# Side-chain swaps in a nanobody against an Exiguobacterium polysaccharide deacetylase family protein

A surface that mixes aromatic rings with charged groups poses a double problem: a binder must cover the rings while compensating any charge it shields from water. The site studied here, formed mostly by loops of a polysaccharide deacetylase family protein from Exiguobacterium, was such a surface. All structures and outcomes below were computed, and none was measured.

Target: MFTPEQQSITTGKSITEVPVVNMEKARVEKWNGVTKKVAYLTFEDGPSALTPDLLRTLDQLQTRATFFYLGSQVEAFPQEVKATAKAGHYIGLHGETHDYDTLYEKGKYVSEMQSVQKKIHELTKLTPHLTRPPYGSDPGITKKMASAIHSADFRVWDWSIDSMDWYYKDSAKEVANTVIRRAERPFEIILLHEQPQAIKALPAIVAGLQKKGYQFAIYDEDFHIPYNFTQHSNL

Starting nanobody (VHH): QVQLQESGGGLVQPGGSLRLSCAASGTGDPFYRSGWYRQAPGKERELVASILYDGIIKYAESVEGRFTISRDNVKNTLYLQMNSLKPEDTAMYYCRDDSGMSWGQGTQVTVSS

Structure prediction before any mutation:
């Protein structure tokens, strides 16, 4: 029986049937009797001068992504923030300073995320709660800090695949190959940056993951799946 | 597909030194975000040392000044140089892969007189 209008990748509700993901065993789970794999393209450190090119490329690929914006970049590129929201991408929070000591040793994680949240709200009227910790959540987010983050109504996503676009600066092919080679779990969160090699790699990444059975989605605050290096389930 | 193998542990007297190694196999990618952890009997696993993306290194307070973490991207190997070892350093030592979700099998370090 065909059900019209199953939630598509482009609607941002690709996992409305809520899969059960066992991170310890890497098992593939099914929805309604069908094996399903979901991939999230995520981009850190934007917006930037490259955001228009990135948004155009994603539009051409009919794919949406999850962004983690820095407050200083939001101030510098407000029109790009608005364009990203209007295009239907998810805009999450990446803090203000991208400074390890400020965020984790001085304990400013929550205040920095609240600050960038306000800036995004002023531009878009959205109030996102998903954060991406600069440098990843481990070791910086302690148990005490995790409790504070949860109490402030924030969530935390690290990544399952690093594209290594920061390493393969002149090779979109190596960026794409790294992502495709590492994709094997039913739930993948792909780390990318707003860089020319990453943007150029996107067509190959999308095609390669689709060939491996992946559908693309954006983060959905109504169906948060915890994924962080600390493995705290409340984040 | 990444397999981690720790080595270099053993029995050593207080004040001695050991160098732990963690070799990654099954991939050609370099270490870039990695670390060493340890677990003593009856205790939770704890951070010992880590190297982050841009070369930021963090040490547990209990080992700072005595332990040195390093990596060799040509050999795809992570190291922990442990000097001035104390009985309190006795534990199973584990390395962690780039994603933070894989652990090696561990190598035992025992410091006793």
């Amino acid at each position: 029986m065909f059900t019209p209008e199953q939630q598509s990748i482009t609607t941002g509700k690709s996992i409305t049937e809520v899969p059960v993901v066992n991170m310890e065993k890497a098992r593939v789970e099914k929805w309604n009797g069908v094996t399903k794999k979901v991939a999230y393209l995520t981009f850190e450190d934007g917006p930037s001068a490259l955001t228009p090119d990135l948004l155009r490329t994603l539009d051409q690929l009919q794919t949406r992504a999850t962004f983690f914006y820095l407050g200083s970049q939001v101030e510098a590129f407000p029109q790009e923030v608005k364009a990203t929201a209007k295009a239907g991408h998810y805009i999450g929070l990446h803090g203000e300073t991208h400074d390890y000591d400020t965020l984790y040793e001085k304990g400013k994680y929550v205040s920095e995320m609240q600050s960038v949240q306000k800036k995004i709200h002023e531009l878009t009227k959205l109030t996102p709660h998903l954060t991406r910790p600069p440098y990843g959540s481990d070791p910086g987010i302690t148990k005490k800090m995790a409790s504070a983050i949860h109490s402030a109504d924030f969530r935390v996503w690290d990544w399952s695949i690093d594209s290594m676009d920061w390493y393969y600066k002149d090779s979109a092919k190596e960026v794409a190959n790294t992502v495709i080679r590492r994709a094997e779990r039913p739930f993948e969160i792909i780390l990318l940056h707003e860089q020319p090699q990453a943007i150029k790699a996107l067509p190959a990444i999308v095609a390669g993951l689709q060939k491996k059975g992946y559908q693309f989605a954006i983060y959905d605050e109504d169906f948060h799946i915890p994924y962080n290096f600390t493995q705290h389930s409340n984040l | 597909q990444v397999q981690l193998q720790e080595s270099g542990g053993g029995l050593v007297q207080p004040g001695g030194s050991l160098r732990l190694s963690c070799a990654a196999s099954g991939t050609g990618d370099p270490f870039y975000r990695s670390g060493w952890y340890r677990q003593a009997p009856g205790k939770e696993r704890e951070l010992v040392a880590s190297i982050l993306y841009d070369g930021i290194i963090k040490y547990a307070e209990s080992v700072e000044g005595r332990f040195t973490i390093s990596r060799d991207n040509v050999k795809n190997t992570l190291y922990l140089q442990m000097n001035s070892l104390k009985p309190e350093d006795t534990a199973m030592y584990y390395c962690r892969d780039d994603s933070g979700m894989s652990w090696g099998q561990g190598t035992q370090v025992t410091v006793s007189s």

Numbering is sequential along each chain and follows no antibody scheme. Initially, the binder's CDR1 loop lay across target M164, W166 and Y167, CDR2 covered target Y100 and Y135, and CDR3 reached target D138 and F229. Each variant introduced swaps into the baseline, meaning the best binder design so far.

## 1. R33V + D54S + R96T

R33V + D54S + R96T gave a far poorer predicted binder. Binder R33 had hydrogen-bonded to the target backbone at Y135 and D138, R96 had formed a salt bridge with target D138, and D54 had only grazed target Y135. The variant could not be placed reliably. Valine and threonine lack arginine's reach and charge, a plausible cause.

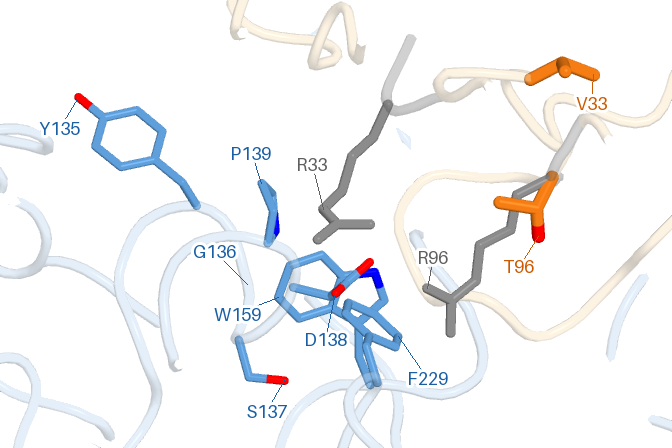
R33V and R96T overlaid on the baseline pose near target Y135, D138 and F229, with old side chains gray, new ones orange and target residues blue. Only one of the repeated predictions is pictured each time, with dashes for its possible hydrogen bonds; some don't hold up in repeat predictions, and the text doesn't count them.

## 2. D29E + K58N

With D29E + K58N, predicted binding was much poorer. Binder D29 had paired with target R181, while K58 had rested on target Y100 and formed salt bridges with its neighbors D101 and E105. No dependable pose emerged. Losing the lysine's charge was the larger chemical change, although the longer acid may also have mattered.

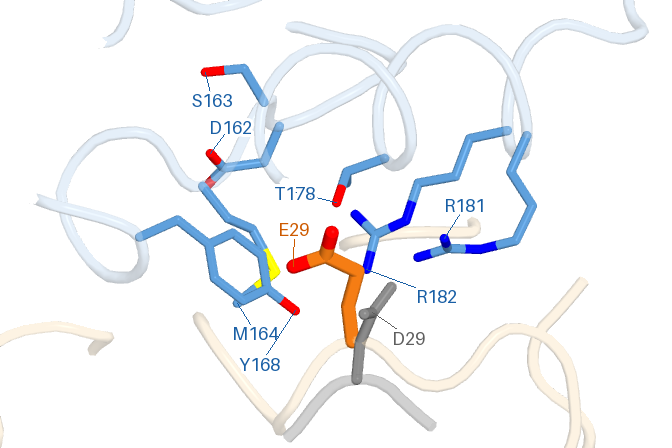
D29E overlaid on the baseline pose near target M164, R181 and R182.

## 3. S50R + K58Y + M101E

The S50R + K58Y + M101E variant was a far poorer predicted binder, and its placement was uncertain. It removed the charge of binder K58, put a bulky arginine where S50 had brushed target P139, and replaced a methionine lying against target Y227 and Q231 with an acid. Any of these could have contributed.

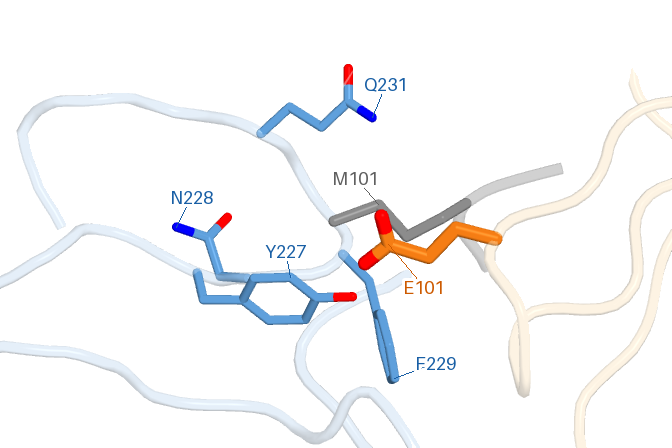
M101E overlaid on the baseline pose beside target Y227, F229 and Q231.

## 4. P30S + L52K + R96Y

P30S + L52K + R96Y produced a much poorer predicted binder. Binder P30 had sat against target M164 and Y167, and L52 against target Y100 and Y135. Both positions became polar, and binder position 96 lost the charge that complemented target D138. Without a trustworthy pose, these remained only candidate explanations.

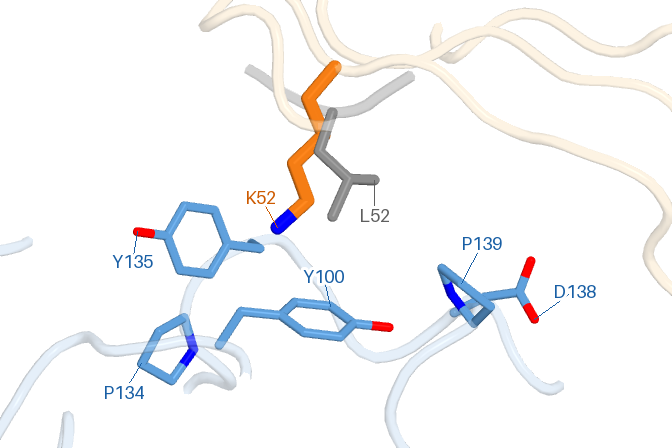
L52K overlaid on the baseline pose among target Y100, Y135 and P139.

## 5. D29N + R33Y + G100R

A far poorer predicted binder resulted from D29N + R33Y + G100R. The swaps neutralized the partner of target R181, removed the arginine that bonded to the target backbone, and added bulk where glycine had skimmed target F229. The new contacts were unresolved, but lost polar pairing may have been responsible.

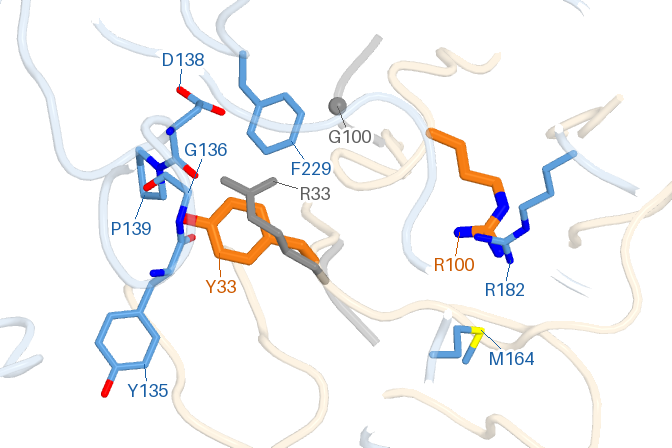
R33Y and G100R overlaid on the baseline pose near target Y135, D138 and F229.

## 6. D29Y + L52K

D29Y + L52K made the nanobody a much poorer predicted binder, with no well-defined pose. Tyrosine could not reproduce the salt bridge to target R181, and lysine brought a charge to where leucine had met target Y100 and Y135. Both variants containing L52K fared badly, though neither isolated it.

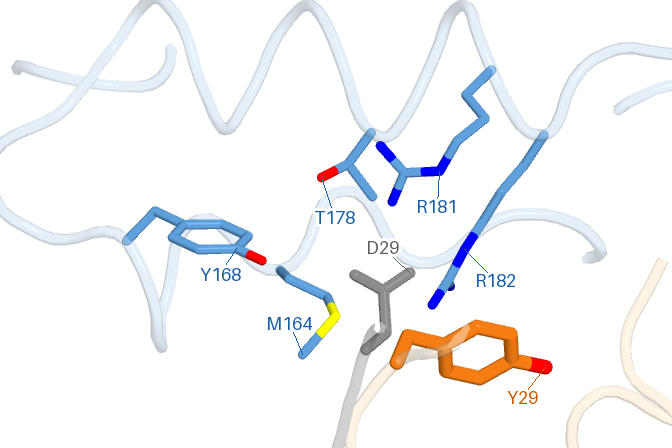
D29Y overlaid on the baseline pose near target M164, R181 and R182.

## 7. R33G + D98E

The R33G + D98E variant was a far poorer predicted binder, so the starting design remained the baseline. Binder D98 had only marginal contact with target R182 and stayed acidic, whereas glycine removed the whole R33 side chain. No reliable pose was obtained, but losing the arginine seemed the likelier cause.

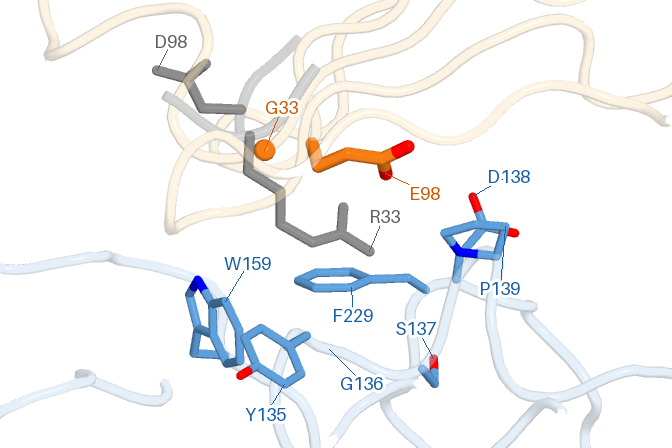
R33G and D98E overlaid on the baseline pose near target Y135, D138 and F229.

## 8. G28I + D98F

G28I + D98F gave a better predicted binder and became the baseline. Binder F98 lay against target D138, whereas the aspartate had merely brushed target R182. Binder I28 grazed target R181, where glycine had made no lasting contact. Replacing an acid with a ring near an acidic target residue may have helped, although the swaps were not tested separately.

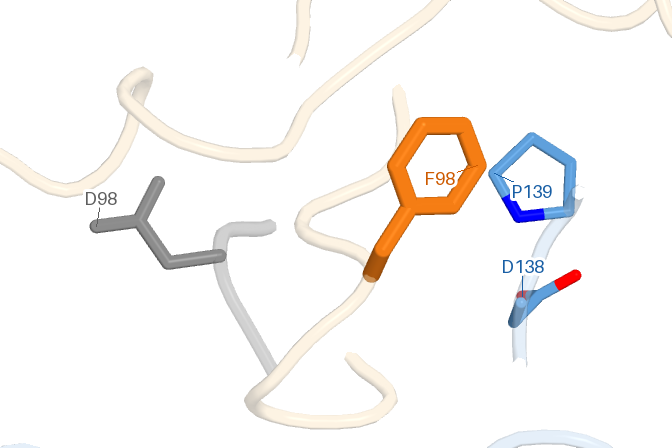
D98F beside target D138 and P139, with the old binder overlaid on the new pose.

## 9. Y32D + K58V

Predicted binding was poorer with Y32D + K58V. Binder Y32 had covered target M164, W166 and Y167. Aspartate no longer reached Y167 and sat close to target D162, probably causing repulsion. Binder V58 kept the lysine's contact with target Y100 and added target P139, which binder L52 stopped touching.

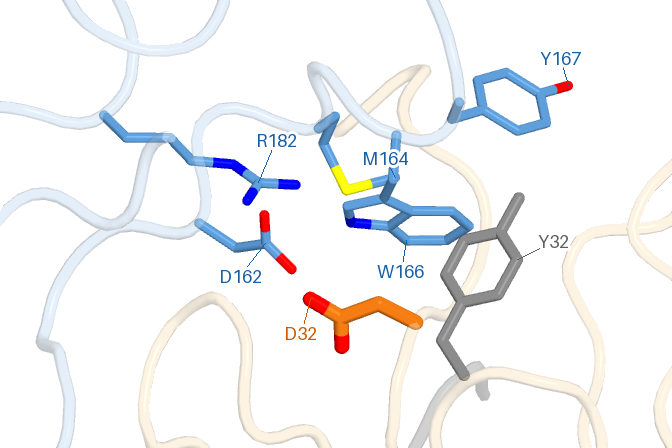
Y32D near target D162, M164, W166 and Y167.

## 10. I28P + L52F + M101R

I28P + L52F + M101R left predicted binding about the same and was not carried forward. Binder F52 added target Y135 to the leucine's contacts with target Y100 and P139, and binder D54 gained a hydrogen bond to Y135. Binder R101 reached target Q231, whereas methionine had no consistent partner in this baseline, and P28 lost the faint contact with target R181. The added contacts did not explain the level result.

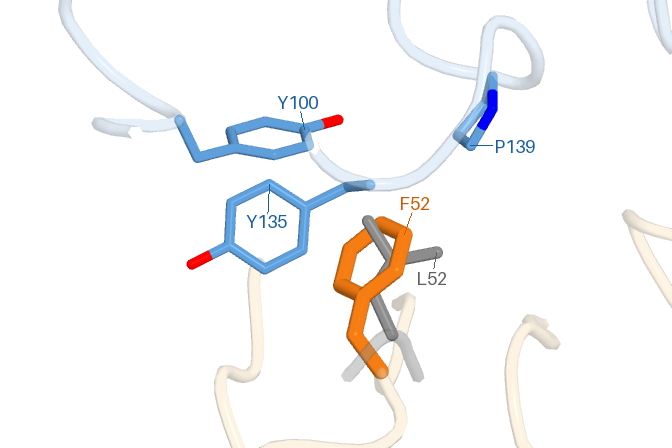
L52F among target Y100, Y135 and P139.

## 11. S50N + Y53H + F98I

S50N + Y53H + F98I yielded a far poorer predicted binder. Binder Y53 had nestled against target Y135, W159 and W166 and hydrogen-bonded to target D162. The shorter histidine retained only W166, which binder Y32 no longer contacted. Binder position 98 exchanged target D138 for F229, and N50 sat more firmly on target P139. The thinner aromatic packing plausibly contributed to the decline.

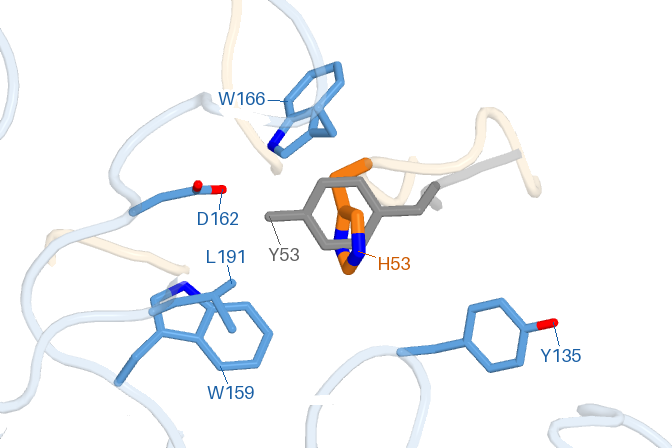
Y53H near target Y135, W159, D162 and W166.

## 12. I28F + L52F + I56L

The I28F + L52F + I56L variant was a better predicted binder and replaced the baseline. Binder F52 again spanned target Y100, Y135 and P139, and the hydrogen bond from binder D54 to Y135 reappeared. Binder L56 reached both target tyrosines, where isoleucine had met only Y135, while F28 traded a light touch on target R181 for one on R182. Since variant 10 also carried L52F without a gain, the accompanying swaps probably mattered, perhaps through the broader packing of L56.

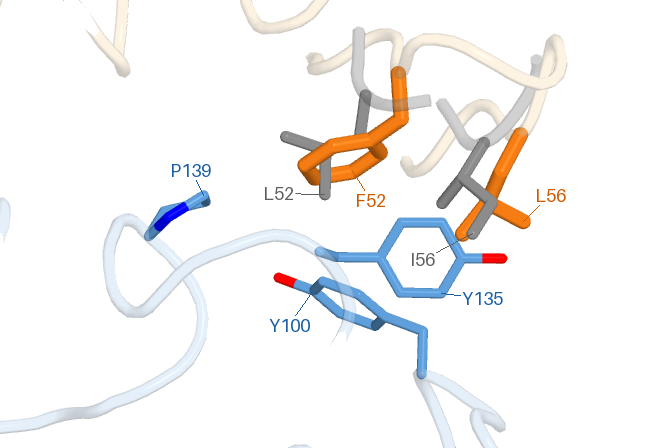
L52F and I56L beside target Y100, Y135 and P139.

## 13. F28I + F31L + M101Q

F28I + F31L + M101Q produced a better predicted binder, which became the baseline. Binder Q101 preserved the methionine's packing against target F229 and Q231 and added hydrogen bonds to the F229 backbone and to Q231. Binder Y53 also gained contact with target H98. Neither I28 nor L31 of the binder engaged the target consistently, so the new amide was the most direct explanation, although effects on CDR1 shape could not be excluded.

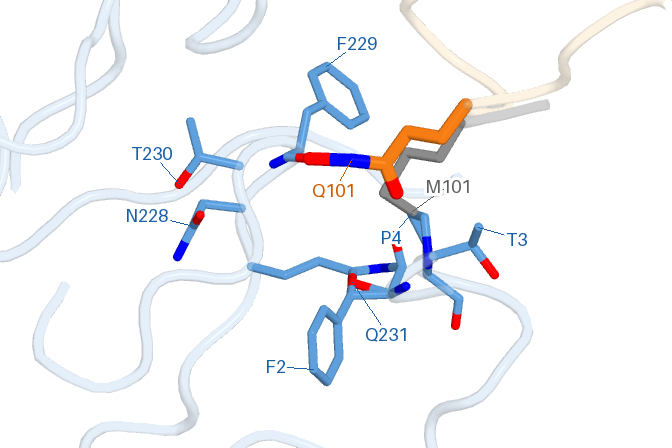
M101Q beside target F229, T230 and Q231.

## 14. Y32W + D54N + G100M

Y32W + D54N + G100M gave a poorer predicted binder and was not kept. Binder W32 reached target Y167 but lost the tyrosine's hydrogen bond to target D162. Binder N54 still hydrogen-bonded to target Y135 without packing against it, and M100, like glycine, found no stable partner. The pose shifted, separating binder P30 from target M164 and binder Y53 from target H98, possibly to accommodate the larger indole.

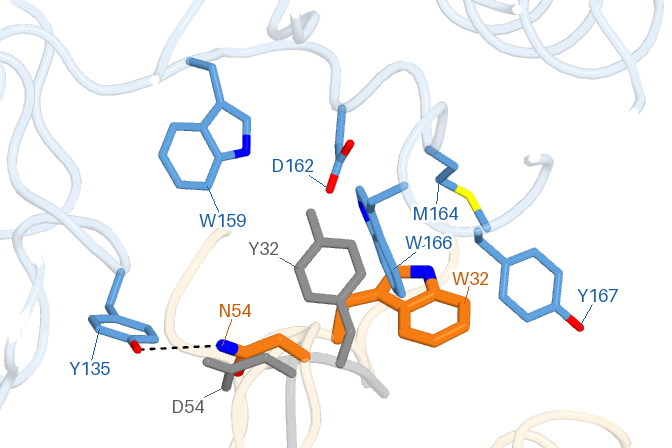
Y32W and D54N near target Y135, D162, W166 and Y167.

## The final design and what the target favored

Variant 13 was the best overall and a far better predicted binder than the start, with a confidently modelled interface. Its net swaps were G28I + F31L + L52F + I56L + D98F + M101Q.

Final nanobody: QVQLQESGGGLVQPGGSLRLSCAASGTIDPLYRSGWYRQAPGKERELVASIFYDGLIKYAESVEGRFTISRDNVKNTLYLQMNSLKPEDTAMYYCRDFSGQSWGQGTQVTVSS

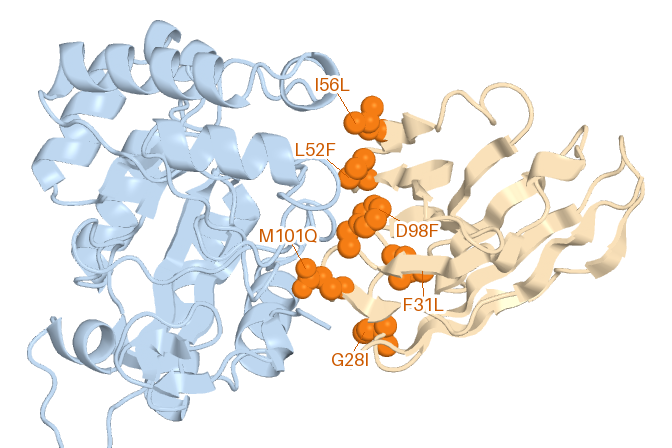
The final complex, with the target pale blue, the binder pale orange and side chains that differ from the start as orange spheres.

Because swaps always came in groups, the preferences of individual positions were inferred. The predictions favored tyrosines at binder positions 32 and 53, both against target W166, with Y32 also hydrogen-bonding to target D162. They favored nonpolar cover elsewhere: binder F52 and L56 on target Y100 and Y135, P30 on target M164 and Y167, and F98 on target D138 and P139.

Around this packing, the favored design supplied matched polar groups. Binder R33 bonded to the target backbone, R96 paired with target D138, K58 with target D101 and E105, and D29 with target R182 in place of R181. Binder D54 hydrogen-bonded to target Y135, and Q101 to target F229 and Q231.

The predictions disfavored variants that removed the positive charge at binder position 33, 58 or 96, replaced D29, shortened Y53, or placed lysine at 52 or either aspartate or tryptophan at 32. Overall, they favored keeping the charged anchors while extending the packing and hydrogen bonding beside them.